A surface crowded with lysines poses a chemical dilemma. Each lysine offers a charged tip for a carboxylate and a hydrocarbon stem for a nonpolar side chain, and a binder has to choose between them while also covering any greasy patch nearby. Here that surface belonged to a high-potential iron-sulfur protein from Bacteriovoracales, and the binder was a nanobody. All structures were modeled, so every binding effect is a prediction rather than a measurement.

Target: MDRRKFFMSGALGLASLVGARSVLANECKVGAEPAGKKVAKNKERLDYVVNAADAKSHAKYKAGSTCANCKFYKKAKEEGGYAPCPMLANKYVSNCGWCKSYAAAK

Starting nanobody: QVKLEESGGGLVQAGGSLRLSCAASGRTDSLFFRGWFRQTPGKERELVAAIFIGIGDTHYADSVKGRFTISRDNAKSTVYLQMNSLKPEDTAVYYCAAYEDDVDDFYWGPGTQVTVSS

Predicted starting complex, target first:
Amino acid sequence: MDRRKFFMSGALGLASLVGARSVLANECKVGAEPAGKKVAKNKERLDYVVNAADAKSHAKYKAGSTCANCKFYKKAKEEGGYAPCPMLANKYVSNCGWCKSYAAAK
Amino acid sequence: QVKLEESGGGLVQAGGSLRLSCAASGRTDSLFFRGWFRQTPGKERELVAAIFIGIGDTHYADSVKGRFTISRDNAKSTVYLQMNSLKPEDTAVYYCAAYEDDVDDFYWGPGTQVTVSS
């Protein structure tokens, strides 16, 4: 796993074989929907997408924005990469997701 | 077990200002955020502004940034929305809201009408 401890783009020759696979895995991997929970669906409200990669062309999207780093994401209740979001009617949203009401957490 | 009541709405000319107040009664010690939403007929409620209780940060919809300011008084029982440079597009029913972390649910006020005439 590539950590911050290497700091830089070029460090990554040691991962070159794994890097081919890692390039394909740079996307956030959407987890399995939690059983027994109401889960927000693509474009249900607020232009929500289960994976922020699908929001890249959205006028309000900014790189790096996902539910995982959103102030509204209820991380303490996270299950399998999903947690409730007040903005999506308390439905569970993917931590890979995004919506147009995104608010960056500090 | 939290009750919210808005005040301060009304009719104002474009360019004017209004200050909305939201008094809370009941238990407010486990709130995740307090906020203001607005709604026009036929549309869903949209978030206008929020203040997050634990970290104290604020958030604003892009359409109101620089014009609206959310604040909370020292007693933590009342939040305000200062609305400056009002536009006809700001005409809506404004609802104050509180979201309680432990019950994962919203409390809503009954709403106050804000009408901005051109």

Numbering runs sequentially along each chain, without an antibody scheme. Every edit was made in the binder, on the best design so far, called the incumbent.

In trial 1, the Phe33Val variant was predicted to bind far less strongly than the starting design. Phe33, in CDR1, had rested against target Phe72 and Pro86, and the variant found no reliable pose. A short, branched valine presumably could not span both rings.

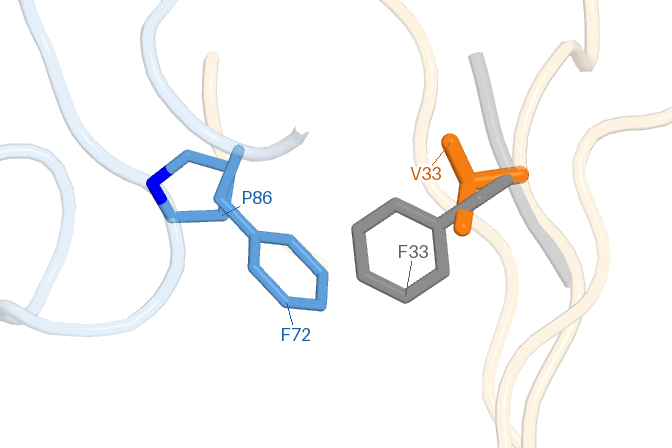
Phe33Val laid onto the earlier pose near Phe72 and Pro86, with the old side chain gray, the new one orange and target residues blue. In every panel, a dashed line is a polar contact in that particular model; the description keeps to bonds found in a majority of the models.

Relative to the incumbent, Phe32Tyr in trial 2 was predicted to bind much worse. This CDR1 ring had lain against target Phe72 and Lys74. Adding a hydroxyl left the pose uncertain, perhaps because the polar group had no room or no partner.

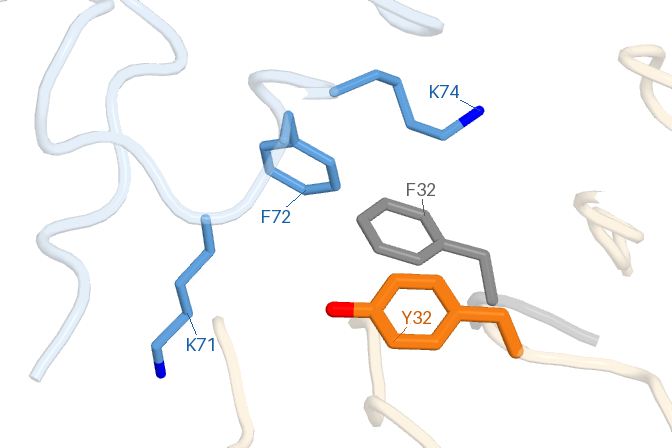
Phe32Tyr on the earlier pose, with target Lys71, Phe72 and Lys74.

Trial 3 evaluated Phe106Met, and the prediction was strongly unfavorable. The CDR3 phenylalanine had covered target Pro86, a contact well suited to a flat aromatic face. With flexible methionine in this setting, no dependable complex emerged.

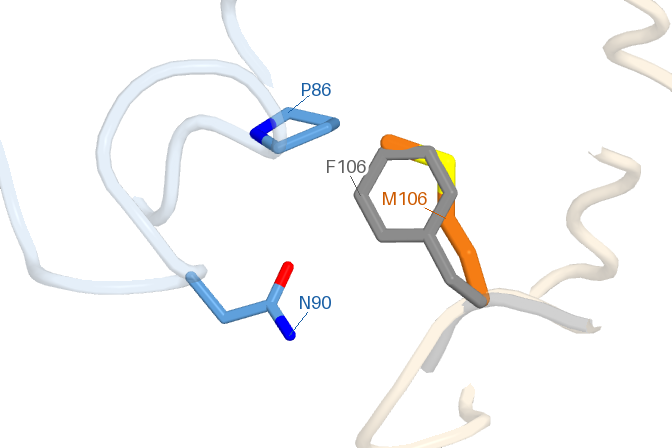
Phe106Met on the earlier pose, beside target Pro86 and Asn90.

According to the model, Phe32Gln + Phe52Asp + His59Tyr + Tyr99Glu greatly decreased binding in trial 4 and left the pose unresolved. The original residues at 32, 52 and 59 had all touched target Phe72, while Tyr99 had lain against target Lys74, Pro86 and Asn90. Trading so much ring surface for polar groups was plausibly costly, but no single edit could be blamed.

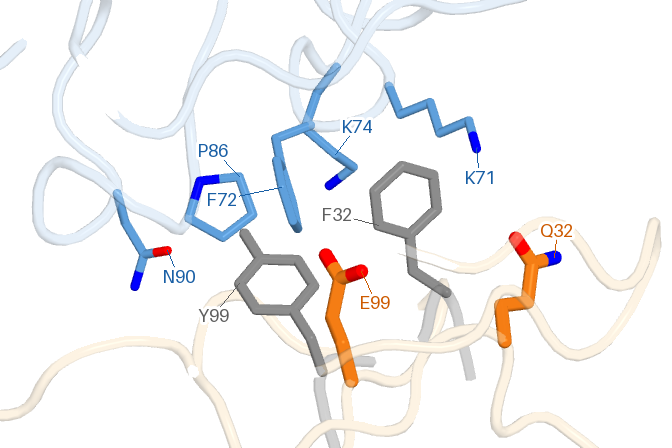
Tyr99Glu and Phe32Gln on the earlier pose, among target Lys71, Phe72, Lys74, Pro86 and Asn90.

For Tyr99Phe, in trial 5, the computed call was much weaker binding. Tyr99 in CDR3 had donated or accepted a hydrogen bond at target Asn90. Phenylalanine kept the ring without the hydroxyl and yielded no trustworthy pose, suggesting that the polar contact mattered.

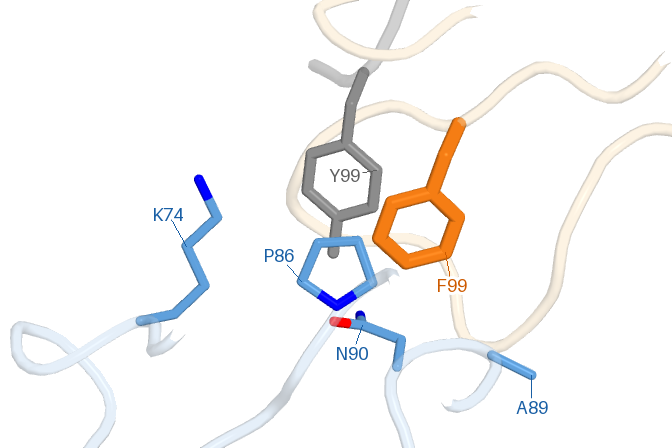
Tyr99Phe with target Lys74, Pro86, Ala89 and Asn90.

Trial 6's Phe32Tyr + Phe33Pro + Asp57Asn + Asp104Asn variant was expected to bind far less tightly than the incumbent. Besides altering both CDR1 rings, it neutralized Asp57, which had paired with target Lys71 and Lys106, and Asp104, which had paired with target Lys74. The pose was lost, although Phe32Tyr had done that alone, so the charges could not be judged.

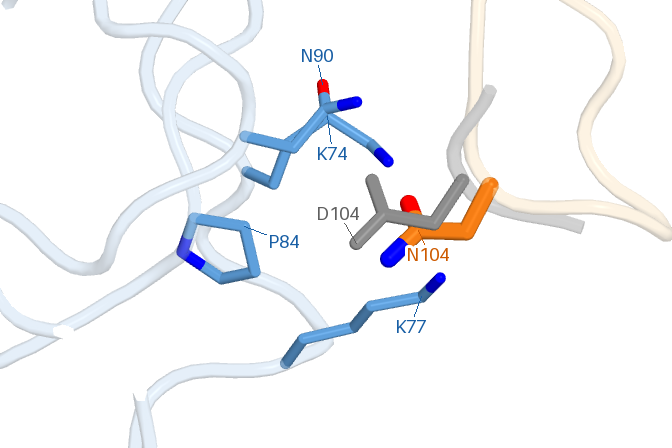
Asp104Asn on the earlier pose, near target Lys74, Lys77, Pro84 and Asn90.

In trial 7, the Asp57Tyr variant was predicted to bind much less strongly. A neutral ring at this CDR2 position could not reproduce the salt bridges to target Lys71 and Lys106. No convincing pose remained, so this arrangement may have depended on them.

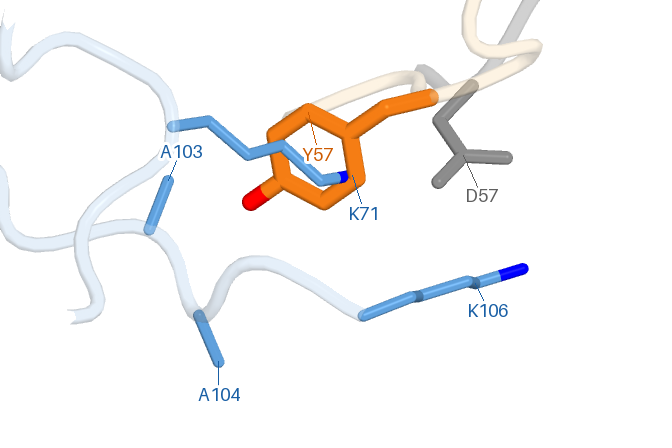
Asp57Tyr on the earlier pose, with target Lys71, Ala103, Ala104 and Lys106.

Against the incumbent, Phe33Leu + Val103Tyr + Asp104Thr + Phe106Met in trial 8 was computed to bind far worse. Binder Val103 had lacked a steady partner, but the other edits removed the salt bridge to target Lys74 and two binder rings that had met target Pro86. The model could not place the variant reliably, and the causes stayed entangled.

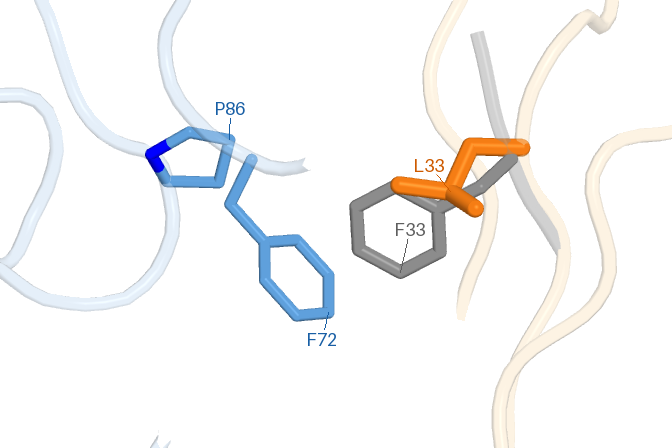
Phe33Leu on the earlier pose, beside target Phe72 and Pro86.

Trial 9 tested Tyr99Asp, and the predicted effect was unfavorable. Aspartate could in principle pair with target Lys74, but it gave up the ring that had covered that lysine and target Pro86. No clear pose showed any compensating contact.

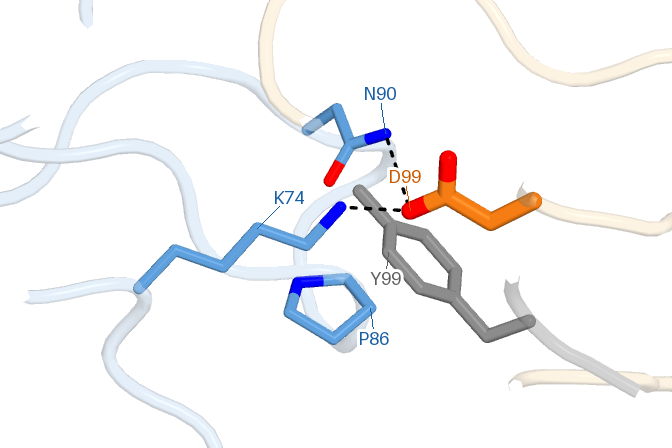
Tyr99Asp with target Lys74, Pro86 and Asn90.

According to the model, Val103Gln increased binding in trial 10 and became the incumbent. Neither side chain at this CDR3 position touched the target steadily, so contacts did not explain the gain. Glutamine may simply have suited a solvent-facing loop better.

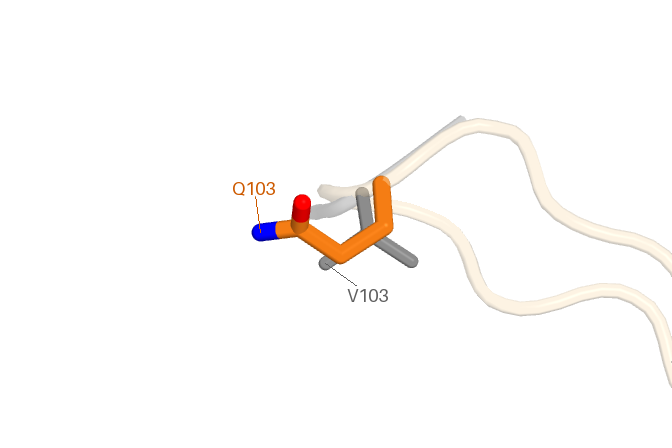
Val103Gln, with no target residue close enough to be drawn.

For Arg34Met + Phe52Leu + Tyr99Asp + Phe106Met, in trial 11, the computed call was improved binding, and all four edits were carried forward. Asp99 formed a salt bridge with target Lys74 and still hydrogen-bonded to Asn90. Met106 extended beyond target Pro86 to Ala89 and Asn90. Leu52 preserved the CDR2 packing against target Lys71 and Phe72, while position 34 in CDR1 had no steady contact before or after.

The surroundings shifted too. Binder Glu44 switched from target Arg45 to Lys91, nearing the target's own like-charged Glu44, and binder Glu46 settled against target Arg45. Binder Phe32 left target Phe72, and binder Phe37 left target Met87. Tyr99Asp and Phe106Met had each scored as losses alone, so their value evidently depended on context, and no one edit earned the credit.

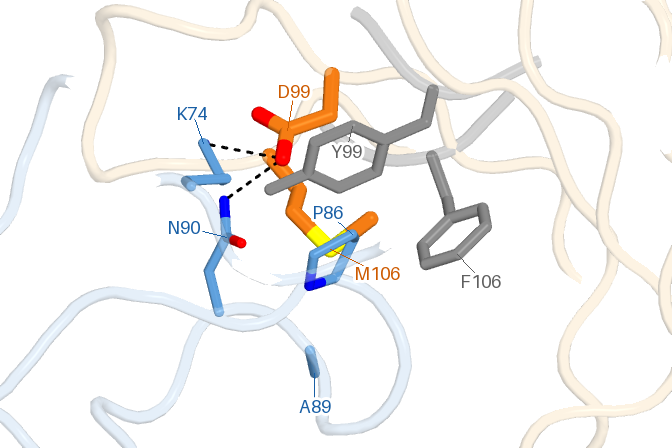
Tyr99Asp and Phe106Met with target Lys74, Pro86, Ala89 and Asn90.

Trial 12's His59Glu + Asp99Glu + Gln103Trp + Met106His variant was expected to bind much less tightly than the incumbent, and its pose was indeterminate. It put a charge where His59 had met target Phe72 and Met87, and lengthened the acid serving target Lys74. It also added bulk at Gln103, whose backbone now bonded to that lysine, and made the Met106 contact more polar. Any of these could have been responsible.

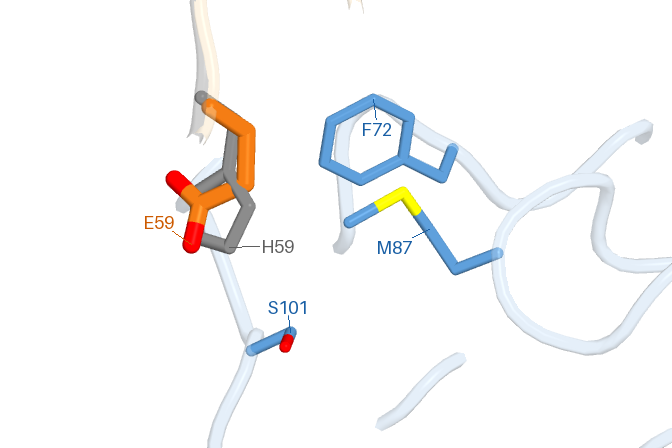
His59Glu on the earlier pose, near target Phe72, Met87 and Ser101.

In trial 13, the Glu100Leu variant was predicted to bind far less strongly. This CDR3 residue hydrogen-bonded to target Lys74 through its backbone, and leucine kept that bond. Contacts thus left the loss unexplained, though removing negative charge near a basic surface might have contributed.

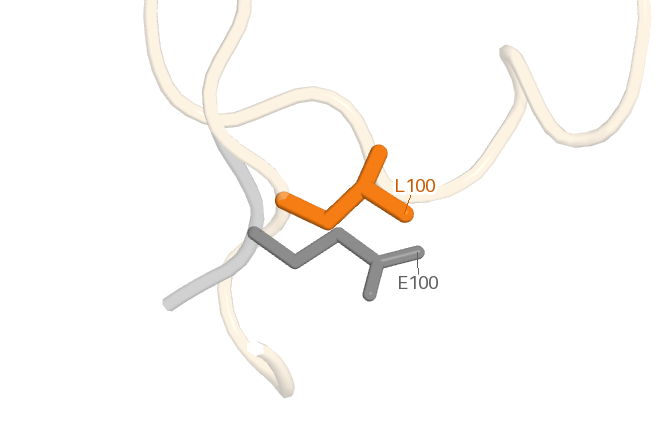
Glu100Leu, with no target residue near enough to be drawn.

Relative to the incumbent, Asp99Asn + Glu100Asp + Asp102Leu + Asp104Gly in trial 14 was predicted to bind worse. Asn99 hydrogen-bonded to target Lys74 and Asn90 and touched Pro86, but the salt bridge was gone. Gly104 retained a backbone bond to target Asn90 while forfeiting the aspartate's salt bridges to Lys37 and Lys77 and its hydrogen bond to Tyr92. Asp100 kept its backbone bond, Leu102 lost a marginal touch on target Lys77, and Gln103's backbone moved from target Lys74 to Lys77. Collectively, neutral contacts seemed a poor exchange for ion pairs.

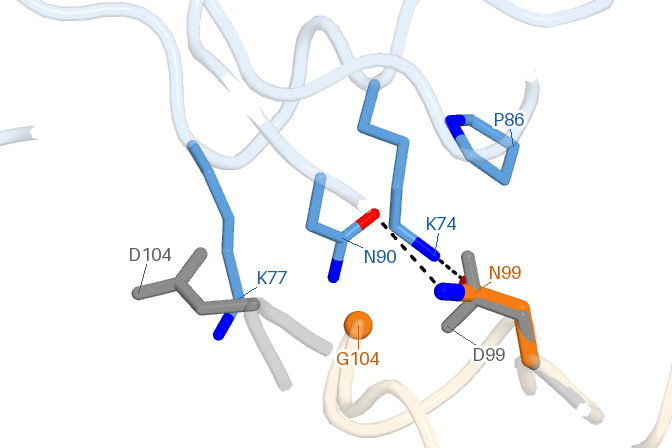
Asp104Gly and Asp99Asn, with the old binder laid onto the new pose, near target Lys74, Lys77, Pro86 and Asn90.

Trial 15 evaluated Phe33Lys, and the prediction was strongly unfavorable. Phe33 by then lay against target Phe72, Pro86 and Met87. Lysine brought positive charge to a nonpolar patch ringed by lysines, and no stable placement was found. As with valine, the missing ring was a likely cause.

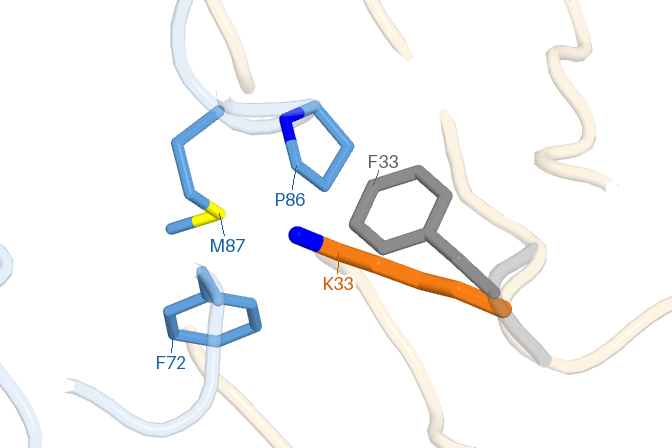
Phe33Lys on the earlier pose, facing target Phe72, Pro86 and Met87.

According to the model, Met106Tyr sharply decreased binding in trial 16, leaving no credible pose. Methionine had fitted along target Pro86, Ala89 and Asn90. Phenylalanine had served here in the starting design, so either the hydroxyl or the rearranged interface may have disfavored tyrosine.

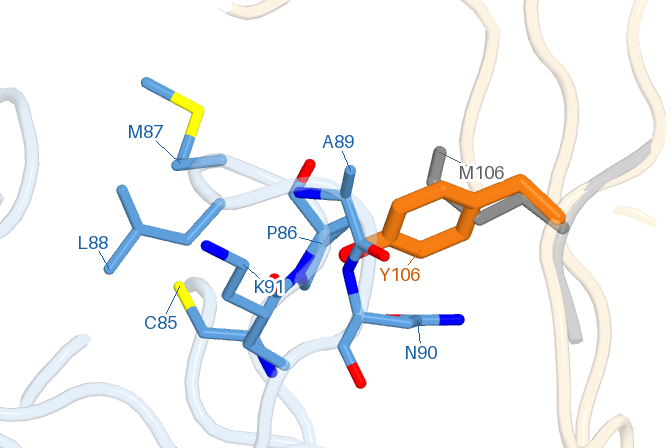
Met106Tyr on the earlier pose, beside the target stretch from Cys85 to Lys91.

For Asp57Tyr, in trial 17, the computed call was greatly improved binding, and the variant became the incumbent. Tyrosine exchanged a salt bridge with target Lys71 for packing against Lys71, Phe72 and Ala103. Binder Ile55 also reached target Lys71, while binder His59 left target Phe72. The same edit had been a heavy predicted loss in trial 7, when Asp57 also paired with target Lys106. With that pairing already gone, the acid was plausibly cheaper to surrender, and the ring could use the hydrocarbon stem of Lys71.

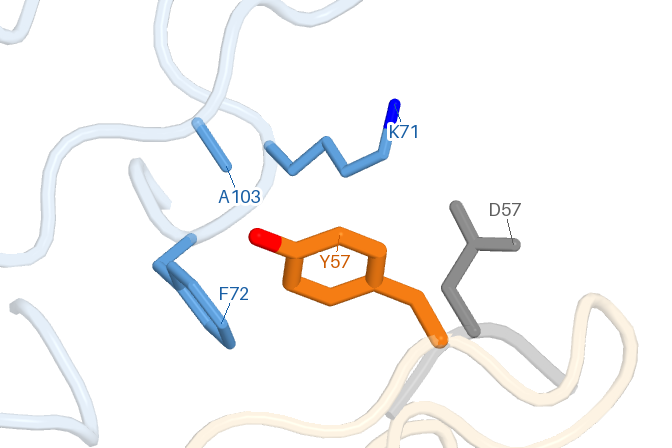
Asp57Tyr with target Lys71, Phe72 and Ala103.

Trial 18's His59Asp + Asp99Tyr + Asp101Gly + Asp104Tyr variant was expected to bind far less tightly than the incumbent. His59 had touched target Met87 and hydrogen-bonded to Ser101, whereas Asp101 had only grazed the target. Aromatics at 99 and 104 removed the salt bridges to target Lys74, Lys37 and Lys77. The pose became unreliable, consistent with a need for those acids, though the edits were not separated.

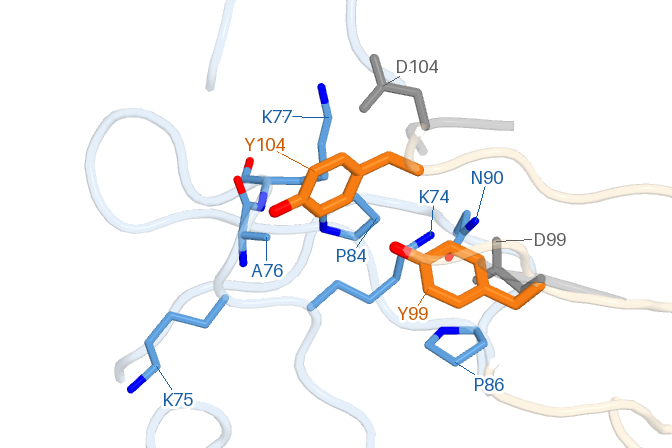
Asp104Tyr and Asp99Tyr on the earlier pose, near target Lys74, Lys77, Pro86 and Asn90.

In trial 19, the Leu52Gln variant was predicted to bind much less strongly. Leucine had nestled against target Lys71 and Phe72, which glutamine scarcely reached, and binder Phe33 lost contact with target Met87. Since phenylalanine and leucine had both packed here, nonpolar character appeared more important than aromaticity.

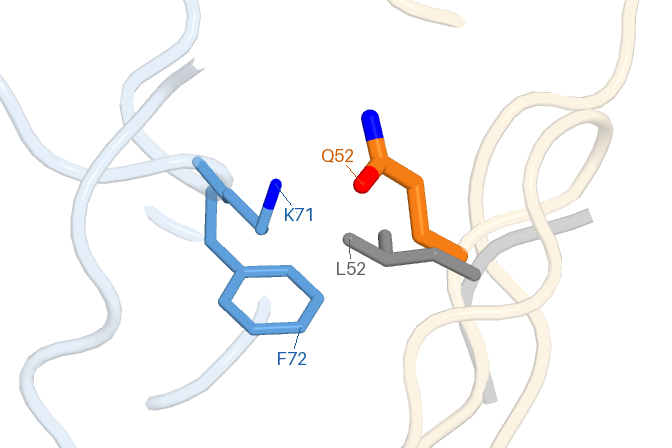
Leu52Gln with target Lys71 and Phe72.

The best design was therefore the one from trial 17, carrying Arg34Met + Phe52Leu + Asp57Tyr + Tyr99Asp + Val103Gln + Phe106Met. It was predicted to bind far better than the start, with a confidently modeled interface.

Final nanobody: QVKLEESGGGLVQAGGSLRLSCAASGRTDSLFFMGWFRQTPGKERELVAAILIGIGYTHYADSVKGRFTISRDNAKSTVYLQMNSLKPEDTAVYYCAADEDDQDDMYWGPGTQVTVSS

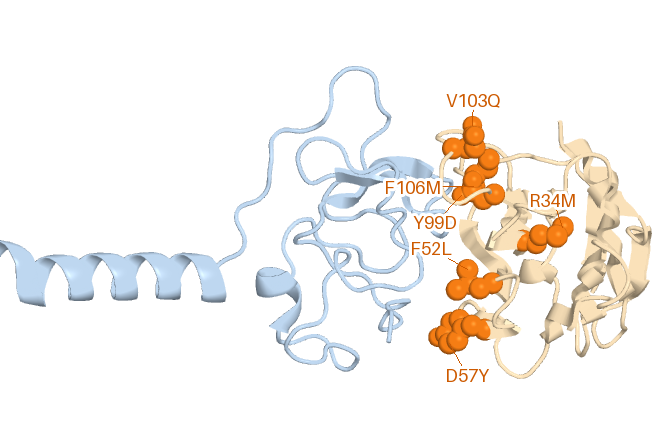
The final complex, with the target pale blue, the binder pale orange and side chains that differ from the start as orange spheres.

The predictions favored nonpolar cover over target Phe72, Pro86 and Met87 and the stem of Lys71. That meant phenylalanines at binder positions 32 and 33, a hydrophobic residue at 52 and, once the interface had shifted, tyrosine at 57 and methionine at 106. Around this core they favored acids in CDR3: Asp99 for target Lys74 and Asn90, Asp104 for target Lys37, Lys77 and Tyr92, and Glu100 for less evident reasons. Glutamine was preferred to valine at 103. The changes to avoid were shrinking or charging position 33, adding a hydroxyl at 32, making 52 polar, placing tyrosine at 106 and stripping the CDR3 acids. The preferences at 57, 99 and 106 held only in the company of the other edits.